Mutations in a nanobody against a bacterial protein

The target was a bacterial 3-hydroxyacyl-CoA dehydrogenase C-terminal domain-containing protein.

Target sequence: MLQATRKEALNLLDLGIASVEDIDQAVIKGLGYPMGPFQLLDLTGIDLAYHVGMEKYQASGNEDDKPSPTIVEKFNKGEWGKKVGKGFYTY

Starting nanobody, numbered sequentially along the chain: QVQLQESGGGLVQAGGSLRLSCAASGRTSSILTVGWFRQAPGTEREFVAAIVWKSGSTYYADSVKGRFTISIDKAKNTVYLQMNSLKPEDTAVYYCAARVMLGEYDSDLYWGQGTQVTVSS

A model of the two together, with the target as the first chain:
């Protein structure tokens, strides 16, 4: 469930349908989660999400397993999350 | 569980070169990614470069691409940042950081204490 929520949240962001903050608040307030998917990505590490996603893609060869363009961009820019001071949010 | 020690900083004239080292100790077999970040006074911390421990894949900020090279010596558990064609704007404290798997569903990011690089004009 958390991976599906993360994937859908990234899809909505990538398509430009909603902002990072609006998606996180919708998940918190609408689904009752203790934090939103982007807050969680910042907490656990966008660099970790990149690494895990790339390993899955490399193993499967399935284009659907590619990390979202937003995850790739943030990894490449060093926006790895809370522990580096910047991810989807600034800390 | 992992400790990082930077070294190799110092004072150098513009156009010069330095090589920074990030020596890892402890549970180094679980390192996924090592990155270099830098911070000058009055600025936000800035990404410089990263290397994936297992594959050796490298990533660079646009501001350093072509001038800096990140590399790894797995036998010494050490990551290097070769900095060439240095500019005064490269002046900063340089930190290494490592993403380390602590368990099946657990990781953390470990930081070194930093090494000062000063590039005089």
């Amino acid at each position: 469930m958390l991976q599906a929520t993360r994937k859908e949240a990234l899809n909505l962001l990538d398509l430009g349908i909603a902002s990072v903050e609006d998606i996180d608040q919708a998940v918190i307030k609408g689904l009752g989660y203790p934090m939103g998917p982007f807050q969680l990505l910042d907490l656990t590490g966008i660099d970790l999400a990149y690494h895990v996603g790339m390993e899955k893609y490399q193993a499967s060869g399935n284009e659907d397993d590619k990390p979202s363009p937003t995850i790739v961009e943030k990894f490449n820019k060093g926006e790895w999350g809370k522990k580096v001071g910047k991810g989807f949010y600034t800390y | 569980q992992v400790q990082l020690q930077e070294s190799g900083g110092g004072l150098v004239q513009a156009g010069g070169s330095l090589r920074l080292s990030c020596a890892a100790s402890g549970r180094t077999s679980s390192i996924l990614t090592v990155g270099w970040f830098r911070q000058a006074p009055g600025t936000e911390r800035e990404f410089v470069a990263a290397i994936v421990w297992k594959s050796g894949s490298t990533y660079y900020a646009d501001s350093v691409k072509g001038r800096f090279t990140i590399s790894i010596d797995k036998a010494k558990n050490t990551v290097y940042l070769q900095m060439n064609s240095l500019k005064p704007e490269d002046t900063a404290v340089y930190y290494c950081a490592a993403r380390v798997m602590l368990g099946e569903y657990d990781s953390d990011l470990y930081w070194g204490q930093g090494t000062q690089v000063t590039v005089s004009s």

All structures and binding effects here were model predictions, so experiments might tell a different story.

1. We begin with a variant carrying threonine in place of the binder's Val52, in CDR2, and phenylalanine in place of Leu109, in CDR3. Val52 had grazed the target's His51, while Leu109 lay against its Trp80 and Lys83. Predicted target engagement improved, so this became the parent sequence, the best design so far and the basis for further mutations. Thr52 still only grazed His51. Phe109 added the target's Val84, though the binder's Asp108 lost a salt bridge to Lys83. The ring may have filled this patch better, but neither mutation was tested alone.

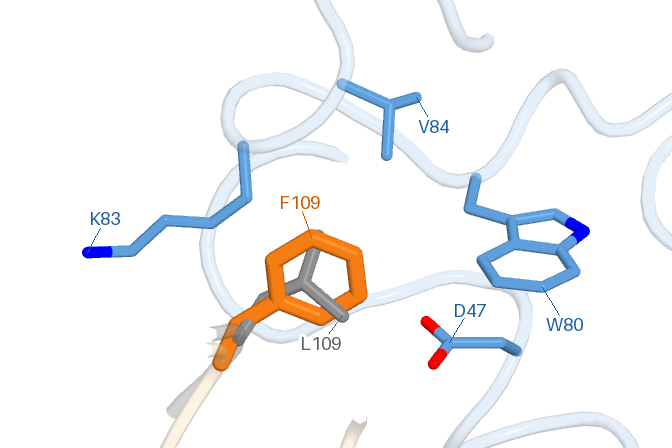
Phenylalanine (orange) in place of Leu109 (gray), with the target's Asp47, Trp80, Lys83 and Val84 (blue). These views use one predicted model apiece and draw its polar contacts as dashes; the text counts only contacts that most of the models share.

2. Next came lysine in place of Leu32, a CDR1 residue resting on the target's His51, and tyrosine in place of Phe109, which touched its Trp80, Lys83 and Val84. With both, the binder was predicted to rank far below the parent sequence, which was kept. No reliable complex emerged. Both mutations made a nonpolar contact more polar, and this variant could not separate their effects.

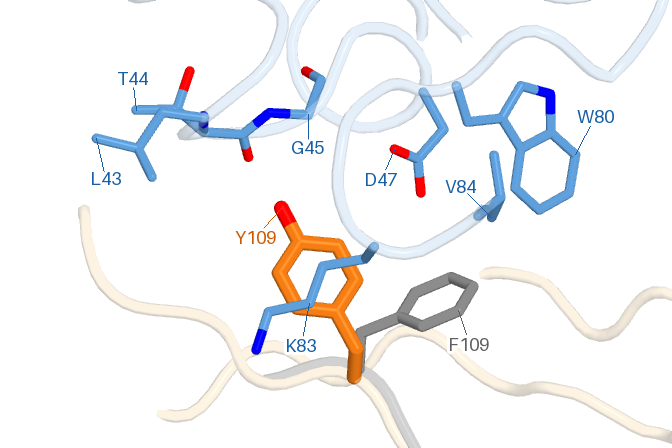
Tyrosine in place of Phe109, laid onto the parent pose near the target's Asp47, Trp80, Lys83 and Val84.

3. Arginine in place of Phe109 changed the same contact with the target's Trp80, Lys83 and Val84. Predicted binding was much weaker than for the parent sequence, and the mutation was dropped. The model could not place the binder with confidence. A positive charge probably suited neither the nonpolar patch nor the neighboring Lys83.

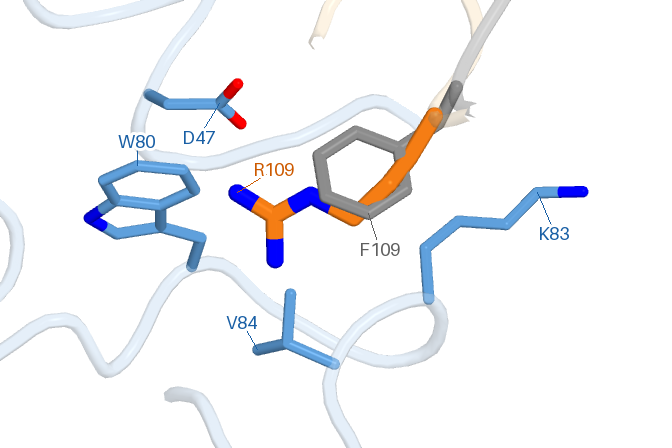
Arginine in place of Phe109, laid onto the parent pose beside the target's Trp80, Lys83 and Val84.

4. Aspartate in place of Thr33 altered a CDR1 residue that lightly touched the target's His51 and Trp80. This variant greatly underperformed the parent sequence in the predictions and was set aside. Its placement was uncertain. A carboxylate beside Trp80 may have had to shed water without gaining a compensating partner.

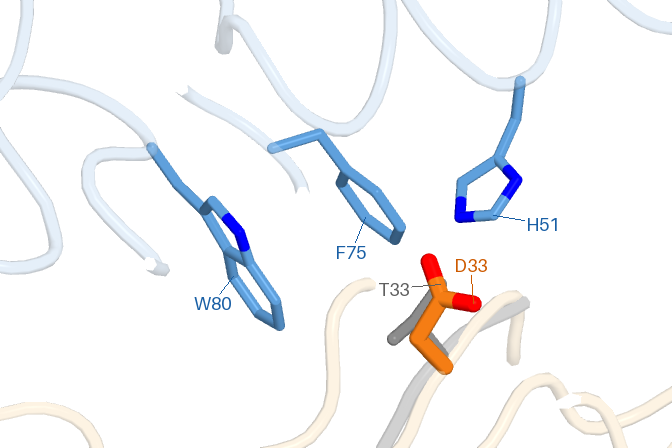
Aspartate in place of Thr33, laid onto the parent pose near the target's His51, Phe75 and Trp80.

5. Two CDR3 mutations came together: leucine in place of Arg99, which formed a salt bridge with the target's Asp47, and tyrosine in place of Phe109, on the Trp80 patch. Against the target, this form was predicted to perform far worse than the parent sequence, and it was discarded. There was no dependable pose. The lost charge pair, the added hydroxyl or both could have been responsible.

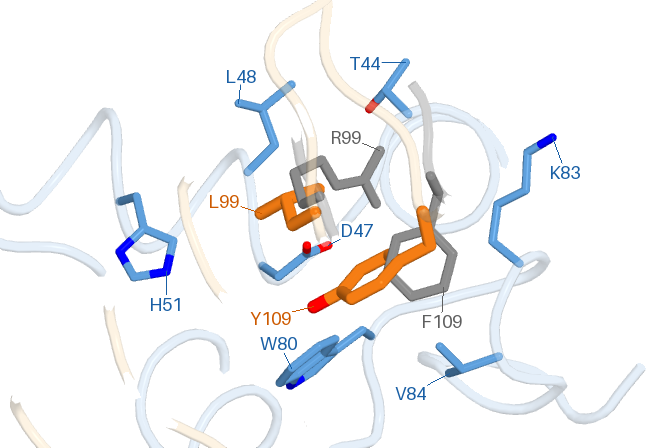
Leucine in place of Arg99 and tyrosine in place of Phe109, laid onto the parent pose near the target's Asp47, Trp80 and Lys83.

6. Tyrosine in place of Phe109 was then tried alone, adding just a hydroxyl to the ring against the target's Trp80, Lys83 and Val84. Predicted engagement fell sharply relative to the parent sequence, which stayed. No convincing complex formed. The hydroxyl may have been crowded or poorly solvated, and this mutation alone could have accounted for variants 2 and 5.

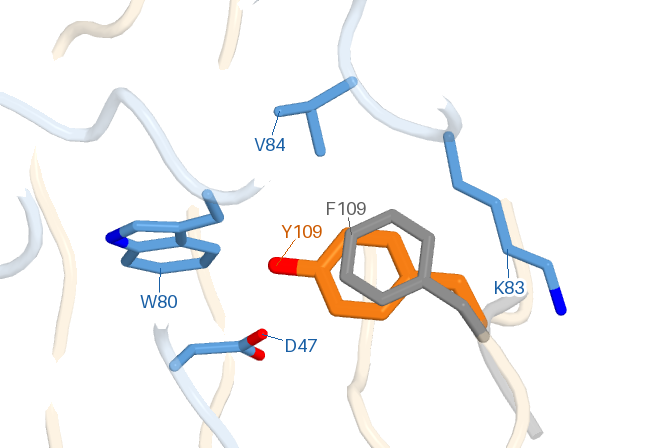
Tyrosine in place of Phe109, with the target's Asp47, Trp80, Lys83 and Val84.

7. Glycine in place of Phe109 removed the side chain that met the target's Trp80, Lys83 and Val84. The binder's predicted rank was far below that of the parent sequence, so phenylalanine remained. The model settled on no clear arrangement. Glycine presumably left the patch uncovered and may also have loosened CDR3.

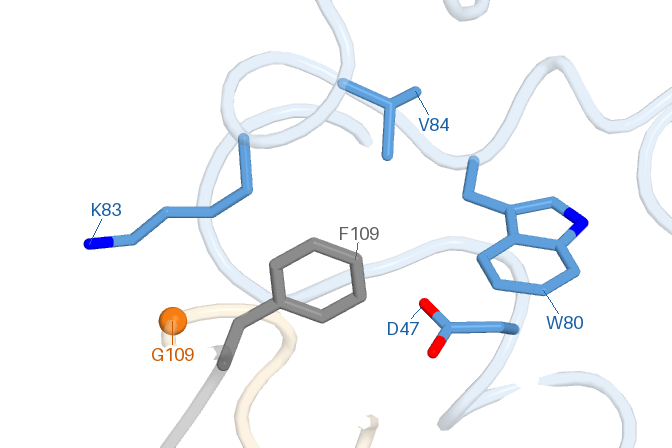
Glycine in place of Phe109, laid onto the parent pose by the target's Trp80, Lys83 and Val84.

8. Arginine in place of Thr33 put a long, positive side chain where threonine had brushed the target's His51 and Trp80. Modelled binding was far weaker than for the parent sequence, and threonine was kept. No trustworthy pose resulted. Since both charges had fared badly, the site seemed to prefer something small and neutral.

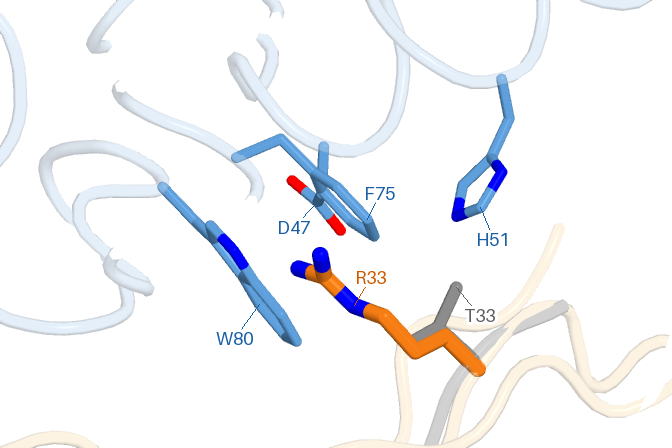
Arginine in place of Thr33, laid onto the parent pose near the target's Asp47, His51, Phe75 and Trp80.

9. Phenylalanine in place of Tyr59, in CDR2, took the hydroxyl from a residue that hydrogen-bonded to the target's Tyr50 and leaned on its Phe75. This variant outperformed the parent sequence in the predictions and replaced it. Phe59 lost the hydrogen bond, kept Phe75 and gained contact with Asn76. The bond may have been worth little in competition with water, and the ring may have settled better without it.

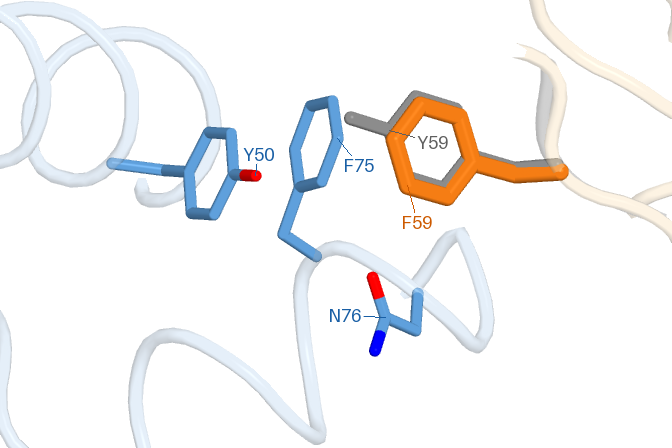
Phenylalanine in place of Tyr59, with the target's Tyr50, Phe75 and Asn76.

10. Isoleucine in place of Ser107 enlarged a CDR3 residue that only skimmed the target's Thr44 and Leu48. This form was predicted to perform much worse than the parent sequence and went no further. It could not be positioned reliably. A branched side chain may have crowded the target or disturbed the loop.

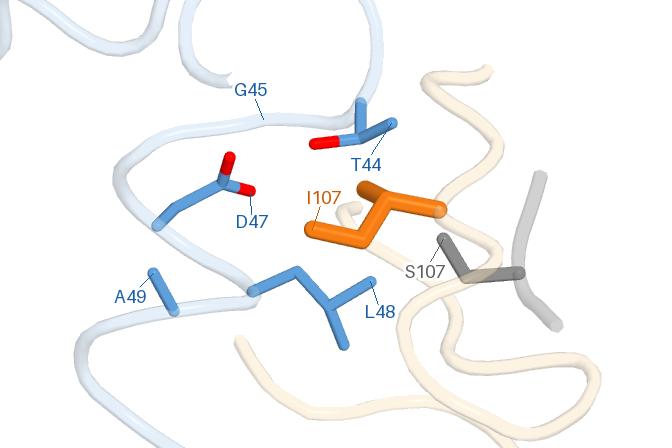
Isoleucine in place of Ser107, laid onto the parent pose near the target's Thr44, Asp47 and Leu48.

11. Tyrosine in place of Phe109 returned, now alongside Phe59, at the contact with the target's Trp80, Lys83 and Val84. Computed engagement was greatly reduced relative to the parent sequence, which was retained. Again no credible complex appeared, suggesting that the change in CDR2 had not made the hydroxyl any easier to accommodate.

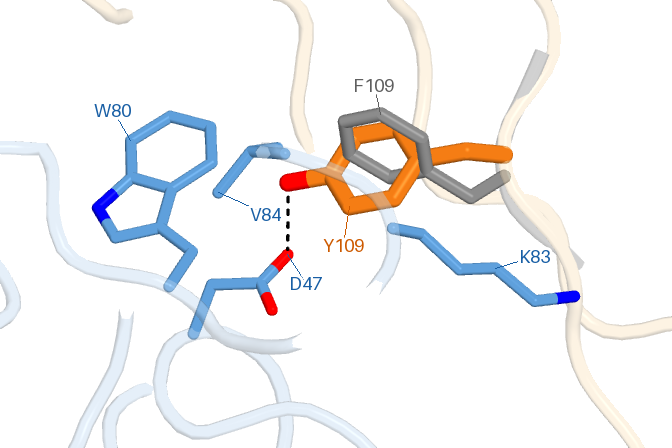
Tyrosine in place of Phe109, beside the target's Asp47, Trp80, Lys83 and Val84.

12. Aspartate in place of Arg99 reversed the charge that paired with the target's Asp47. The binder was predicted to rank well below the parent sequence, and the mutation was dropped. It adopted a different pose, with Asp99 forming a salt bridge to the target's Arg6. Repulsion from Asp47 plausibly disfavored the original arrangement.

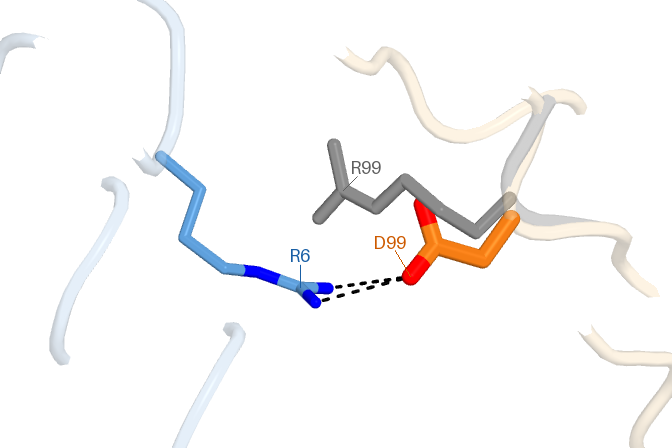
Aspartate in place of Arg99, with the parent binder laid onto the new pose near the target's Arg6.

13. Leucine in place of Arg99, this time alone, put a neutral side chain opposite the target's Asp47. Predicted binding was much weaker than for the parent sequence, so arginine stayed. The pose was unresolved. Simply losing the salt bridge, with no charge repulsion added, appeared to be costly.

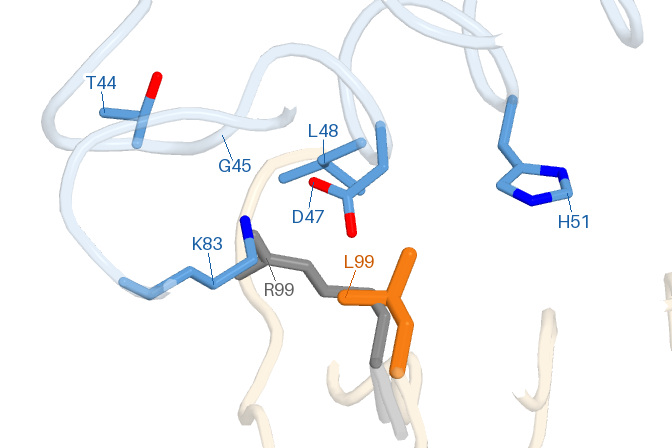
Leucine in place of Arg99, with the target's Thr44, Asp47, Leu48 and His51.

14. Phenylalanine in place of Arg99 brought an aromatic ring to the site of that salt bridge with the target's Asp47. In the predictions it fell far short of the parent sequence and was not kept. No reliable placement was found. Bulk apparently could not substitute for a positive charge.

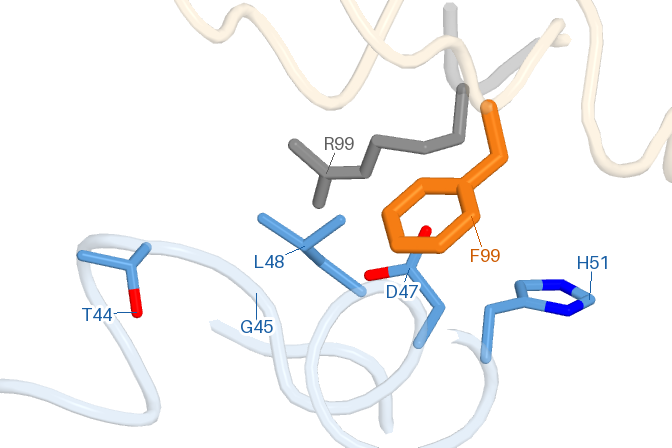
Phenylalanine in place of Arg99, laid onto the parent pose near the target's Asp47, Leu48 and His51.

15. This variant combined isoleucine in place of Ala50, a CDR2 residue against the target's Trp80, with threonine in place of Met101, a CDR3 residue against its Leu48. It was predicted to perform far worse than the parent sequence, and both were discarded. The complex was poorly defined. Isoleucine may have crowded Trp80, or threonine may have been too short to reach Leu48, but the effects were not separated.

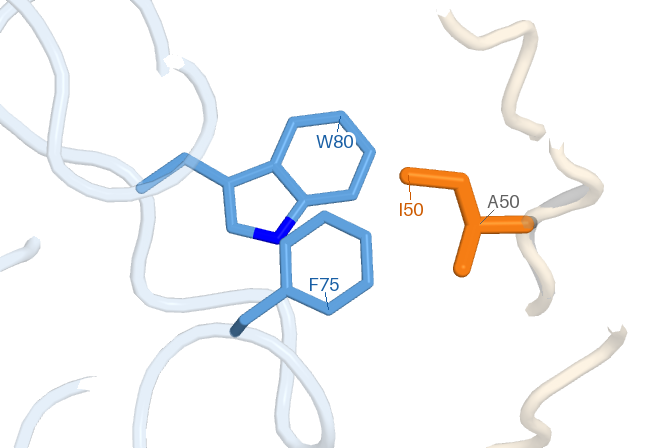
Isoleucine in place of Ala50, laid onto the parent pose beside the target's Phe75 and Trp80.

16. Alanine in place of Leu32 shortened the CDR1 side chain resting on the target's His51. Predicted engagement improved relative to the parent sequence, and this variant became the new parent. Ala32 still touched His51. Elsewhere, the binder's Lys54 gained a salt bridge with the target's Glu55, Arg99 reached Leu48, and Met101 reached His51. The smaller residue may have let the loops settle closer to this helix.

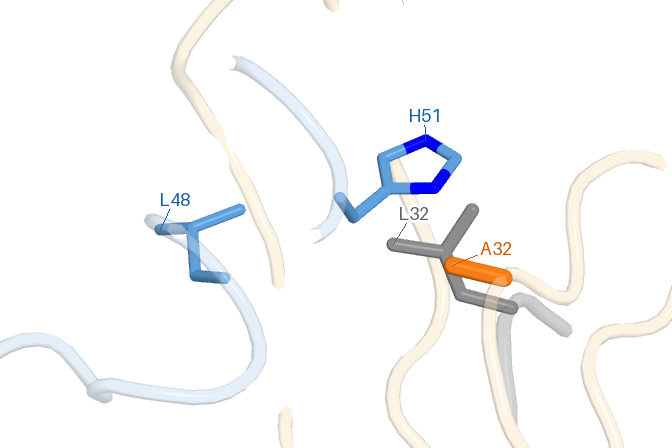
Alanine in place of Leu32, with the target's Leu48 and His51.

17. Asparagine in place of Gly35, in CDR1, added a polar side chain where the binder just brushed the target's Trp80. The predicted rank was far below that of the parent sequence, and glycine was retained. The model gave no firm pose, possibly because Trp80 needed the space that glycine left open.

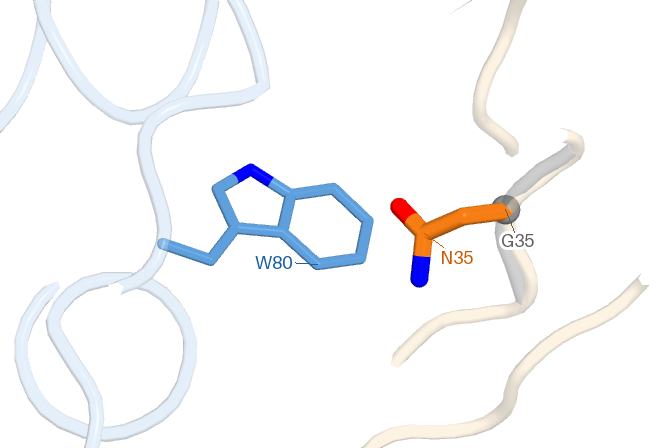
Asparagine in place of Gly35, laid onto the parent pose next to the target's Trp80.

18. Tyrosine in place of Phe109, against the target's Trp80, Lys83 and Val84, was now tried with Ala32 present. Predicted binding was far weaker than for the parent sequence, which stayed. This time Tyr109 kept all three contacts, and the binder's Thr33 gained a hydrogen bond to the target's His51. However, the binder lost its Lys54 salt bridge to Glu55, its Arg99 contact with Leu48, and its Trp111 hydrogen bond to the Lys83 backbone. Accommodating the hydroxyl may have shifted the wider interface.

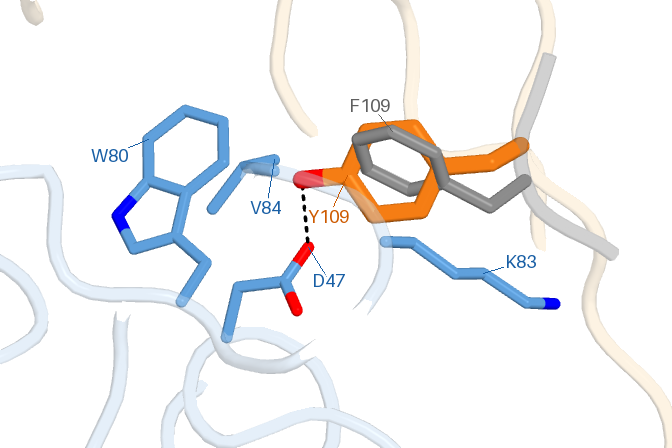
Tyrosine in place of Phe109, shown with the target's Asp47, Trp80, Lys83 and Val84.

19. Leucine in place of Gly35 offered a nonpolar side chain at the slight contact with the target's Trp80. It underperformed the parent sequence by a wide margin in the predictions and was dropped. No dependable complex emerged. Taken with asparagine, this pointed to size rather than polarity as the likely problem.

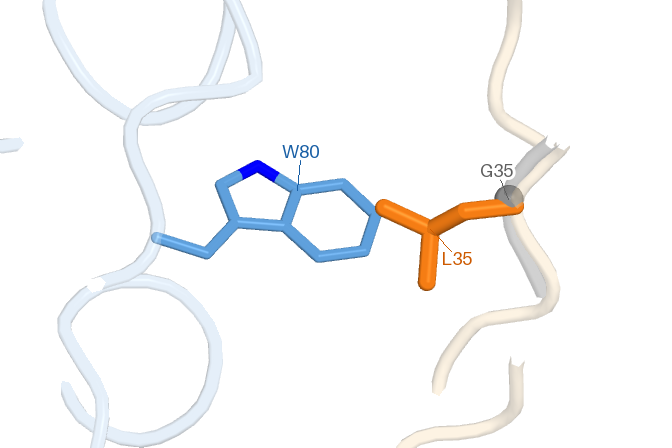
Leucine in place of Gly35, laid onto the parent pose next to the target's Trp80.

The best design overall was variant 16, carrying Ala32, Thr52, Phe59 and Phe109. Its interface was modelled with confidence, and its predicted binding was far better than that of the starting nanobody.

Final sequence: QVQLQESGGGLVQAGGSLRLSCAASGRTSSIATVGWFRQAPGTEREFVAAITWKSGSTFYADSVKGRFTISIDKAKNTVYLQMNSLKPEDTAVYYCAARVMLGEYDSDFYWGQGTQVTVSS

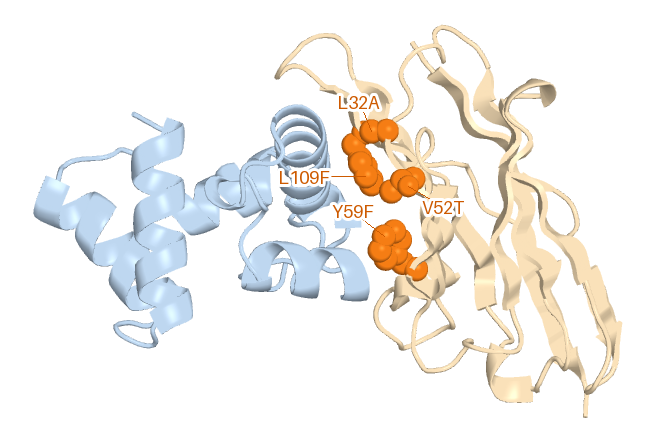
The whole final complex, with the target pale blue, the binder pale orange and the side chains that differ from the start as orange spheres.

So what did this target want? The predictions favored nonpolar cover over its Trp80, Lys83 and Val84, supplied by the binder's Phe109 with framework residues Phe37 and Trp111. They favored arginine at binder position 99, opposite the target's Asp47, and phenylalanine over tyrosine at 59, against its Phe75. Small binder residues suited the surroundings of His51 and Trp80: alanine at 32, threonine at 33 and glycine at 35. The binder's Met101 on Leu48, Ala50 on Trp80 and Lys54 opposite Glu55 also contributed contacts, though none was tested alone.

The predictions argued against tyrosine, arginine or glycine at binder position 109, either charge at 33, added bulk at 35, isoleucine at 107, and any loss of the positive charge at 99.